The target is a DUF4440 domain-containing protein.

Target sequence: METDNDKLQVLEVTRQLTLLLMIYKNVVEMNKILDPSFTLTHITGYVQSKEEWFSDIESERMKYYSCTEIKASVKIDGDKAIFVGQNLLDAQIWGTRNNWRLQQTMHLEKRNGKWIILKSVATTF

Starting binder sequence: SGELKRRIISALQRYVSILPELDQIADEIDASEDDEQIGRRLDDFAERIEAAYDRGEITEHDRQTLQQVRIRLMTELKAQERKKAEQERRAQ

Here is the predicted structure of the unmutated complex.
């Protein structure tokens, strides 16, 4: 029951990021659920700071059109969590529009009753 | 830098048999004066891939291969731009 509630909260915040906030370019609300030192690692290995990522979103050098969730899992360990999601992401990334097959591994920490996303690492599936 | 430019040109030249237009893009990159111009040529690369696919000149497999190559080259350019910016801040 308690662990199920934590899993649902982690799923809610990660899905809020990927299925809503990124698509609507809502960097203000994204910043509220991302750690101050959040990083995004791309499938090429390039590590992007939160500030660079938000800049690319606002300039539409990275633009997200839709996200279809194929699979999602959460592991809870006290105030820490790992989310793994496999998605089909329709996005334009630095000039290339494609349907990207991405596995996103997110690390989260619970702070003051809220789950905050510390980093996201993308690989292909 | 000259090293990044050479790596990009070499990568494009590996695929000229699939997309002959890459010879012209490589020449334009060689003539480029800064990273911004190189970035615009890589944007041209994306457009040429899609146009060739739309004309039936390359397969979907080739399209995906070329797009992955392009994205890798873009991240190398972004990494160089970040490195230059960090060096400029430290020189102040």
């Amino acid at each position: 029951m308690e662990t199920d509630n934590d899993k649902l909260q982690v799923l809610e915040v990660t899905r809020q990021l990927t299925l809503l906030l990124m698509i609507y370019k809502n960097v203000v609300e994204m910043n509220k659920i991302l750690d101050p030192s959040f990083t995004l690692t791309h499938i090429t290995g390039y590590v992007q700071s939160k500030e660079e990522w938000f800049s690319d979103i606002e300039s539409e050098r990275m633009k997200y059109y839709s996200c279809t969730e194929i699979k999602a899992s959460v592991k809870i360990d006290g105030d820490k969590a790992i989310f793994v999601g496999q998605n089909l992401l329709d996005a334009q990334i630095w000039g290339t529009r494609n349907n990207w097959r991405l596995q996103q591994t997110m690390h989260l920490e619970k702070r003051n009753g809220k789950w905050i996303i510390l980093k996201s690492v993308a690989t292909t599936f | 830098s000259g090293e990044l430019k050479r790596r990009i040109i070499s990568a494009l030249q590996r695929y000229v048999s699939i997309l002959p237009e890459l010879d012209q893009i490589a020449d334009e990159i060689d003539a480029s004066e800064d990273d911004e111009q190189i970035g615009r040529r890589l944007d041209d690369f994306a457009e040429r891939i899609e146009a060739a696919y739309d004309r039936g000149e390359i397969t979907e497999h080739d399209r995906q291969t070329l797009q992955q190559v392009r994205i890798r080259l873009m991240t190398e350019l972004k990494a160089q731009e970040r490195k230059k910016a960090e060096q400029e801040r430290r020189a102040q």

Every structure and every effect on binding described here comes from a prediction model, so treat them as presumably reasonable guesses rather than measurements.

## Step 1: Along helix 4

What does Q64→K + Q67→F + K78→A do to the starting binder? On its helix 4, Q64 hydrogen-bonds to the target's N98, and Q67 rests against the target's T96. K78 lies against target residues Y46 and W94 and forms salt bridges with E52 and D56.

The calculation strongly disfavors the combination, and no reliable binding pose emerges. Alanine can neither cover aromatic rings nor pair with acids as lysine does, which is a plausible cause, though the other mutations may share the blame.

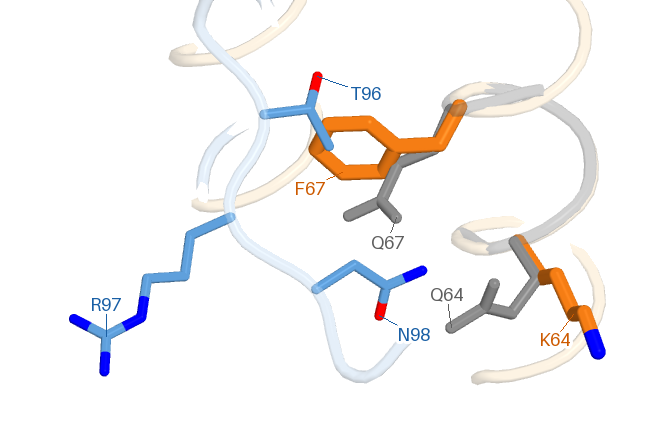
Q64→K and Q67→F overlaid on the earlier pose near target T96, R97 and N98, with old side chains gray, new ones orange and target residues blue. Throughout, dashed lines are the polar contacts of just the one model drawn; the description keeps to bonds found in a majority of the models.

## Step 2: A charge and a methyl group

How does the binder respond to E36→A + T75→S? E36, on helix 3, has no lasting contact with the target, while T75 nestles against the target's T44, Y46 and W94.

Predicted binding is essentially unchanged, so the starting design remains the running best. A36 stays out of the interface. S75 hydrogen-bonds to T44 and still touches W94 but loses Y46, perhaps an even trade of packing for a polar contact.

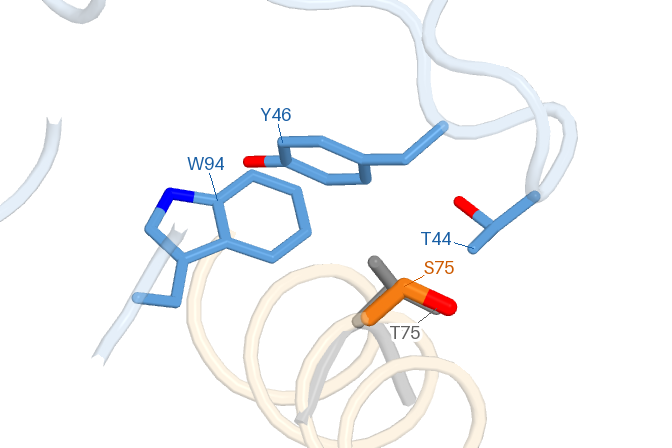
T75→S beside target residues T44, Y46 and W94.

## Step 3: Positions 70 and 74

What follows from R70→A + M74→Y? The binder's R70 hydrogen-bonds to the target's T96 and W94 backbone and lies against G95, but it also sits near the like-charged target R61. M74 leans on W94.

This pair underperforms in silico. A70 only grazes T96, while Y74 contacts W94 and R61, hydrogen-bonding to the latter. Nearby, the binder's Q67 gains contacts with R97 and N98, its I71 trades I93 for I43, and its Q64 lets go of N98. The gains may not repay the loss of arginine's hydrogen bonds.

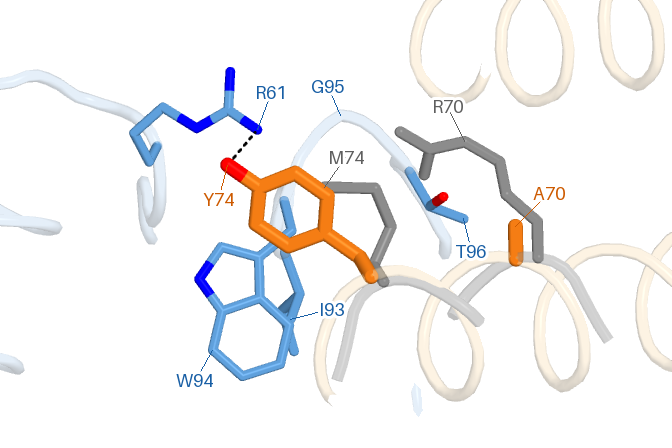
R70→A and M74→Y near target R61, I93, W94, G95 and T96.

## Step 4: The far end of helix 4

Where does A79→L + R82→E lead? Both binder residues sit against the target's Y46. R82 also hydrogen-bonds to Y46 and the V47 backbone, and forms a salt bridge with E52.

Affinity is expected to fall sharply, and the model cannot place the binder with confidence. Glutamate would put a negative charge near E52, and leucine may crowd Y46. Either could account for the result.

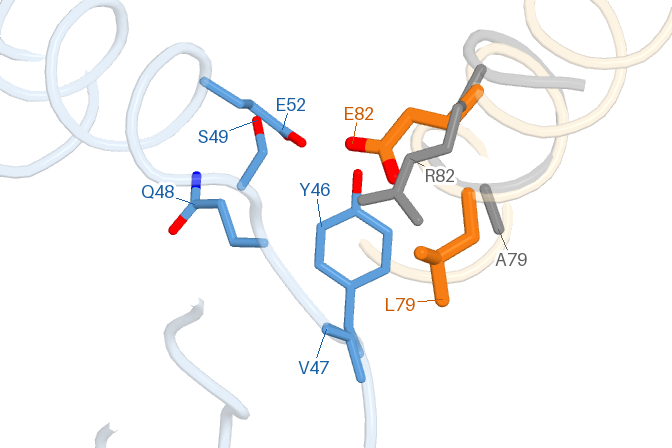
R82→E and A79→L overlaid on the earlier pose beside target Y46, V47 and E52.

## Step 5: The middle of helix 4

What about Q68→L + R70→S + M74→W? The binder's Q68 has no regular partner. R70 bonds to the target's W94 backbone and T96 while sitting near R61, and M74 touches W94.

The modelled interaction gets stronger, and this design becomes the running best. W74 lies against the target's R61 and W94 and hydrogen-bonds to the W94 backbone. L68 brushes I43 and W100, and S70 brushes T96. Elsewhere, binder A46 meets G95, I71 reaches W100 and Q67 bonds to the R97 backbone, while Q64 releases N98.

Tryptophan's broad ring suits both arginine and aromatic neighbors, and serine removes a likely repulsion with R61. Step 3 also removed that charge, so this relief alone probably isn't enough. The credit belongs to the set.

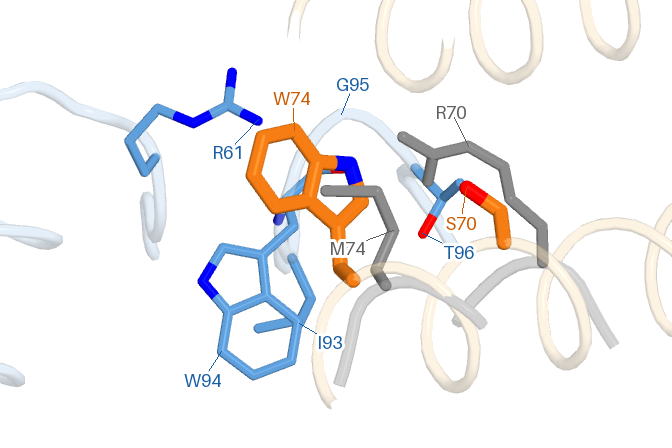
R70→S and M74→W near target R61, W94, G95 and T96.

## Step 6: Positions 43 and 67

How does the running best take D43→N + Q67→W? D43, on helix 3, forms a salt bridge with the target's R61. Q67 rests on T96 and hydrogen-bonds to N98 and the R97 backbone.

The mutations are predicted to diminish binding severely, leaving no dependable pose. Asparagine lacks the charge that attracts R61, and tryptophan may be too bulky to copy glutamine's bonds along the target's strand.

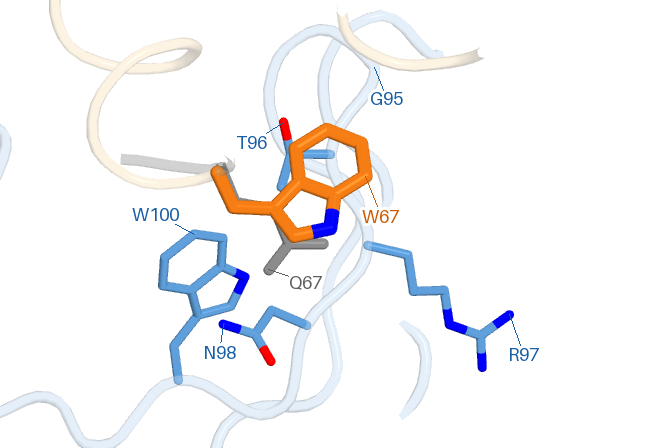
Q67→W alongside target T96, R97, N98 and W100.

## Step 7: Two charged positions

What happens with D43→S + K78→R? Binder D43 pairs with the target's R61, while K78 pairs with E52 and D56 and lies along Y46 and W94.

This variant underperforms badly in silico, with no convincing complex. Arginine keeps the positive charge, but its wide, flat tip may fit poorly. Serine cannot make the salt bridge to R61, so that loss could equally be responsible.

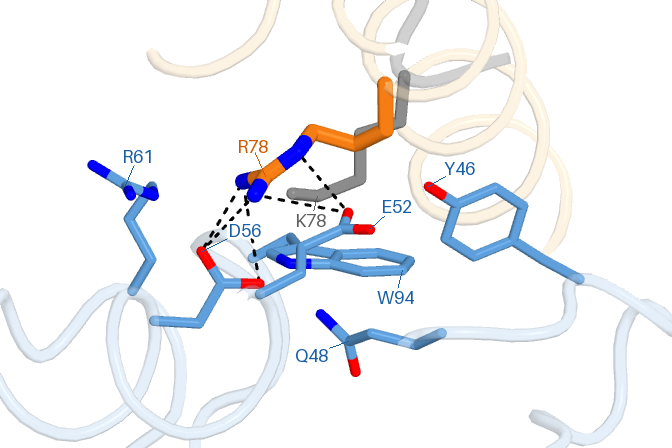
K78→R among target Y46, E52, D56, R61 and W94.

## Step 8: Larger side chains near target Y46

What comes of T75→R + K78→Y? Both binder residues contact the target's Y46 and W94. T75 also touches T44, and K78 reaches the acidic E52 and D56.

The modelled interaction becomes far weaker, and the binder's placement is uncertain. Arginine probably needs more room than position 75 offers, while tyrosine brings no positive charge to the acids.

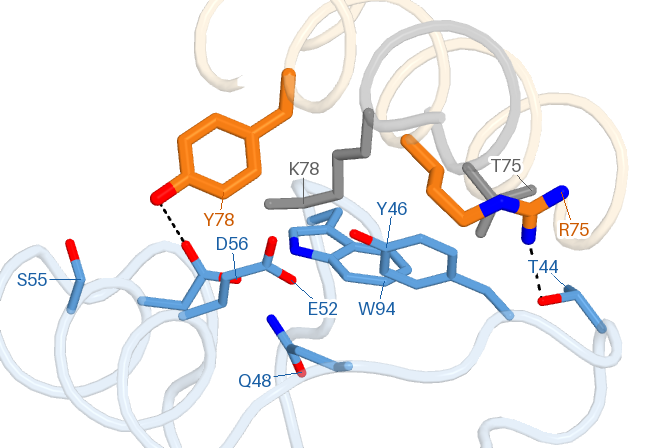
T75→R and K78→Y near target T44, Y46, E52, D56 and W94.

## Step 9: Moving the hydrophobic surface

How does A46→N + I71→N + R72→F fare? The binder's A46 sits on the target's G95, I71 fits against I93, W94 and W100, and R72 skims T44.

The trio is heavily disfavored by the calculation, and the binder docks differently. N46 has no stable contact, N71 keeps only W100, and F72 settles against H42, T44, I93 and W94. A polar amide is a poor match for that greasy patch, and the binder may shift to cover it with phenylalanine instead.

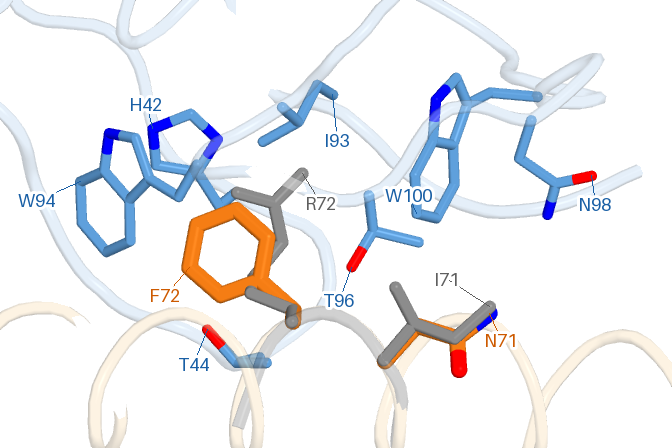
I71→N and R72→F near target H42, T44, I93, W94 and W100, with the old binder laid onto the new pose.

## Step 10: Threonine and proline

What is the effect of I71→T + K78→P? Binder I71 contacts the target's I93, W94 and W100. K78 contacts Y46 and W94 as well as E52 and D56.

The pair is expected to reduce affinity, and the pose changes again. T71 holds on to I93 alone, and P78 makes no consistent contact. Threonine offers less hydrophobic surface, while proline drops the charge and may distort the helix.

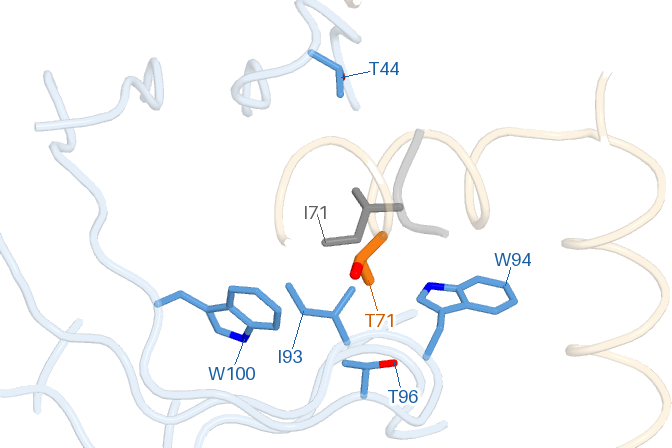
I71→T near target T44, I93, W94 and W100.

## Step 11: A pair of glutamines

What does the model make of R72→Q + K78→Q? The binder's R72 only skims the target's T44, whereas K78 has both its aromatic neighbors and its salt bridges to E52 and D56.

Predicted binding drops steeply, and no trustworthy pose is found. Glutamine is fairly long but neutral, so the lost salt bridges are the likelier cause. Every replacement of K78 so far has fared poorly, though always in company with other mutations.

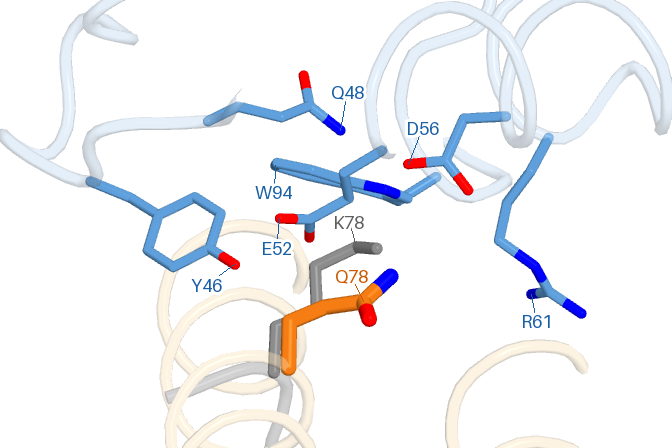
K78→Q among target Y46, E52, D56 and W94.

## Step 12: Revisiting 68 and 74

What if L68→Q + W74→M restores the original residues? Binder L68 lightly touches the target's I43 and W100. W74 covers R61 and W94 and bonds to the W94 backbone.

The reversal is strongly disfavored by the calculation and yields no confident complex. Only R70→S remains from step 5, so serine apparently needs L68, W74 or both. The more extensive contacts of W74 make it the likelier contributor.

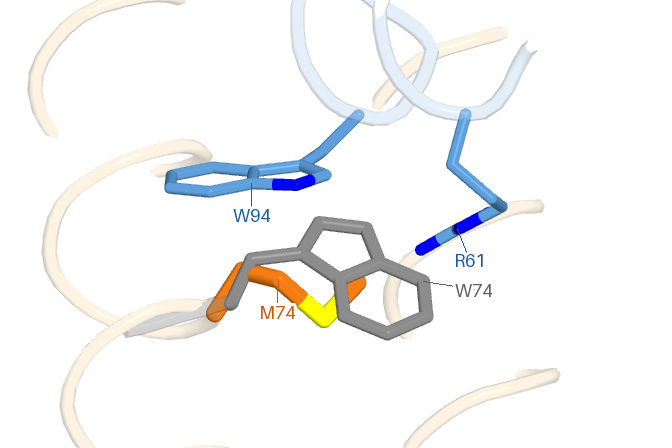
W74→M beside target R61 and W94.

## Step 13: Facing the target's strand

Where does E60→Y + Q67→F + S70→R leave the design? Binder E60 has no persistent contact, and S70 just reaches the target's T96. Q67 rests on T96 and bonds to R97's backbone and N98.

The modelled interaction weakens. Y60 grazes N98, and F67 keeps T96 but cannot make glutamine's hydrogen bonds. R70 bonds to T96 and the W94 backbone, once more near R61. Binder Q64 regains N98, but W74 loses its backbone bond, A46 leaves G95 and I71 leaves W100. Lost hydrogen bonds and renewed charge repulsion may both contribute.

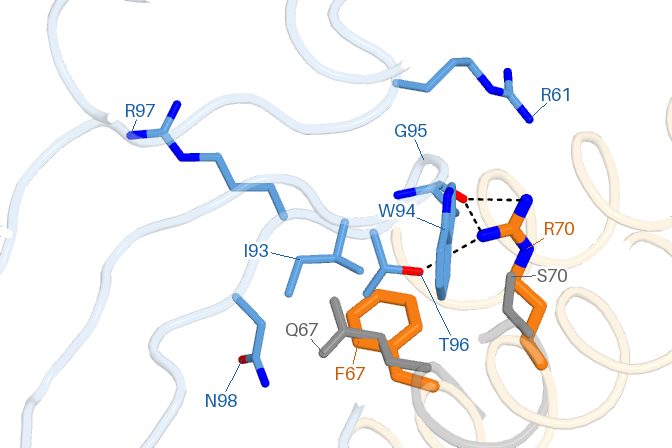
Q67→F and S70→R near target R61, W94, T96, R97 and N98.

## Step 14: Around target T44

What results from R72→T + T75→S? The binder's R72 makes glancing contact with the target's T44, and T75 sits against T44, Y46 and W94.

These mutations are predicted to boost binding, and they carry forward into a new running best. T72 still only skims T44, but S75 hydrogen-bonds to it while retaining Y46 and W94. Binder I71 adds I43 and T44, and A79 settles on Y46, although W74 loses its backbone bond.

Smaller side chains may let the helix seat more closely. T75→S came with no overall change in step 2, so any benefit from it seems to depend on T72 or the step 5 mutations.

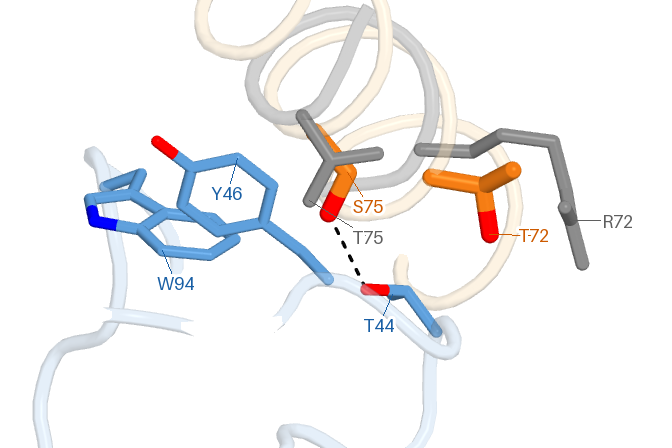
T75→S and R72→T beside target T44, Y46 and W94.

## Step 15: Along helix 3

What do we get from A46→V + E50→N? Binder A46 lies against the target's G95, and E50 has no sustained contact.

The variant underperforms the running best in silico. V46 barely reaches G95 and T96, and N50 stays unengaged. Binder Q64 and S70 gain hydrogen bonds to N98 and T96, respectively, but R63 loses its bond to the R97 backbone and Q67 no longer packs against N98. Branched valine may sit less snugly against glycine than alanine does.

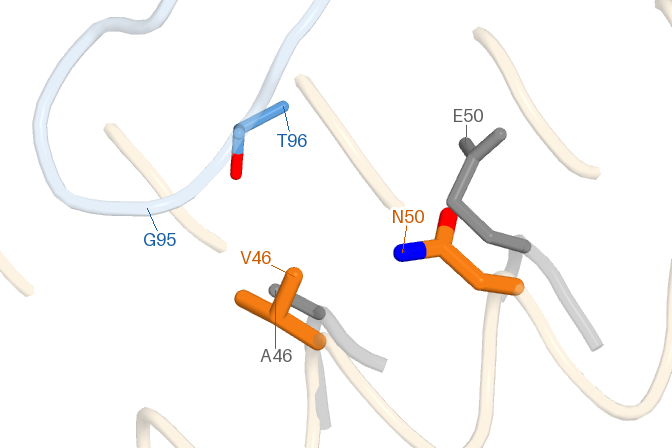
A46→V and E50→N near target G95 and T96.

## Step 16: Including helix 1

And K5→R + A46→V + E50→N? Of these binder residues, only A46 regularly touches the target, at G95.

This set is also expected to reduce affinity. R5 and N50 stay clear of the target, and V46 again grazes G95 and T96. The bonds from Q64 and S70 reappear and I71 touches T96, but R63 again loses R97. The mutations shared with step 15 are the probable cause.

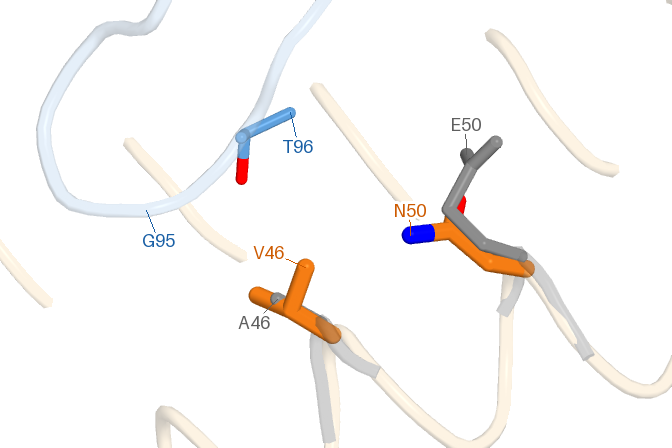
A46→V and E50→N shown with target G95 and T96.

## What the target wants

The best design overall comes from step 14 and carries Q68→L + R70→S + R72→T + M74→W + T75→S. It far outperforms the starting binder in silico, with a confidently predicted interface.

Final binder sequence: SGELKRRIISALQRYVSILPELDQIADEIDASEDDEQIGRRLDDFAERIEAAYDRGEITEHDRQTLQLVSITLWSELKAQERKKAEQERRAQ

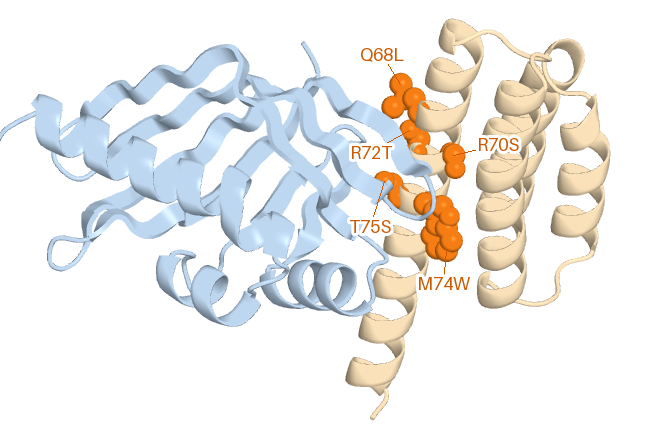
The final complex, with the target pale blue, the binder pale orange and the side chains that differ from the start as orange spheres.

Because the mutations came in groups, preferences at single positions are inferences. The predictions favor a hydrophobic center on helix 4, with isoleucine at 71 against the target's I43, T44, I93, W94 and W100, and tryptophan at 74 against R61 and W94. Leucine at 68 and serine at 70 accompany that tryptophan. Small residues suit the close approaches: binder S75, alongside T72, at target T44, binder A79 at Y46, and binder A46 at G95.

Around this center, the calculations favor matched polar partners. The binder's K78 pairs with E52 and D56, its D43 pairs with R61, and its R82 holds Y46 and the V47 backbone. Binder R63 and Q67 bond to the R97 backbone, and Q67 also bonds to N98.

The predictions argue against replacing K78, neutralizing D43, reversing the charge at 82, making 71 polar, putting an aromatic ring at 67, or adding bulk at binder positions 46, 75 and 79.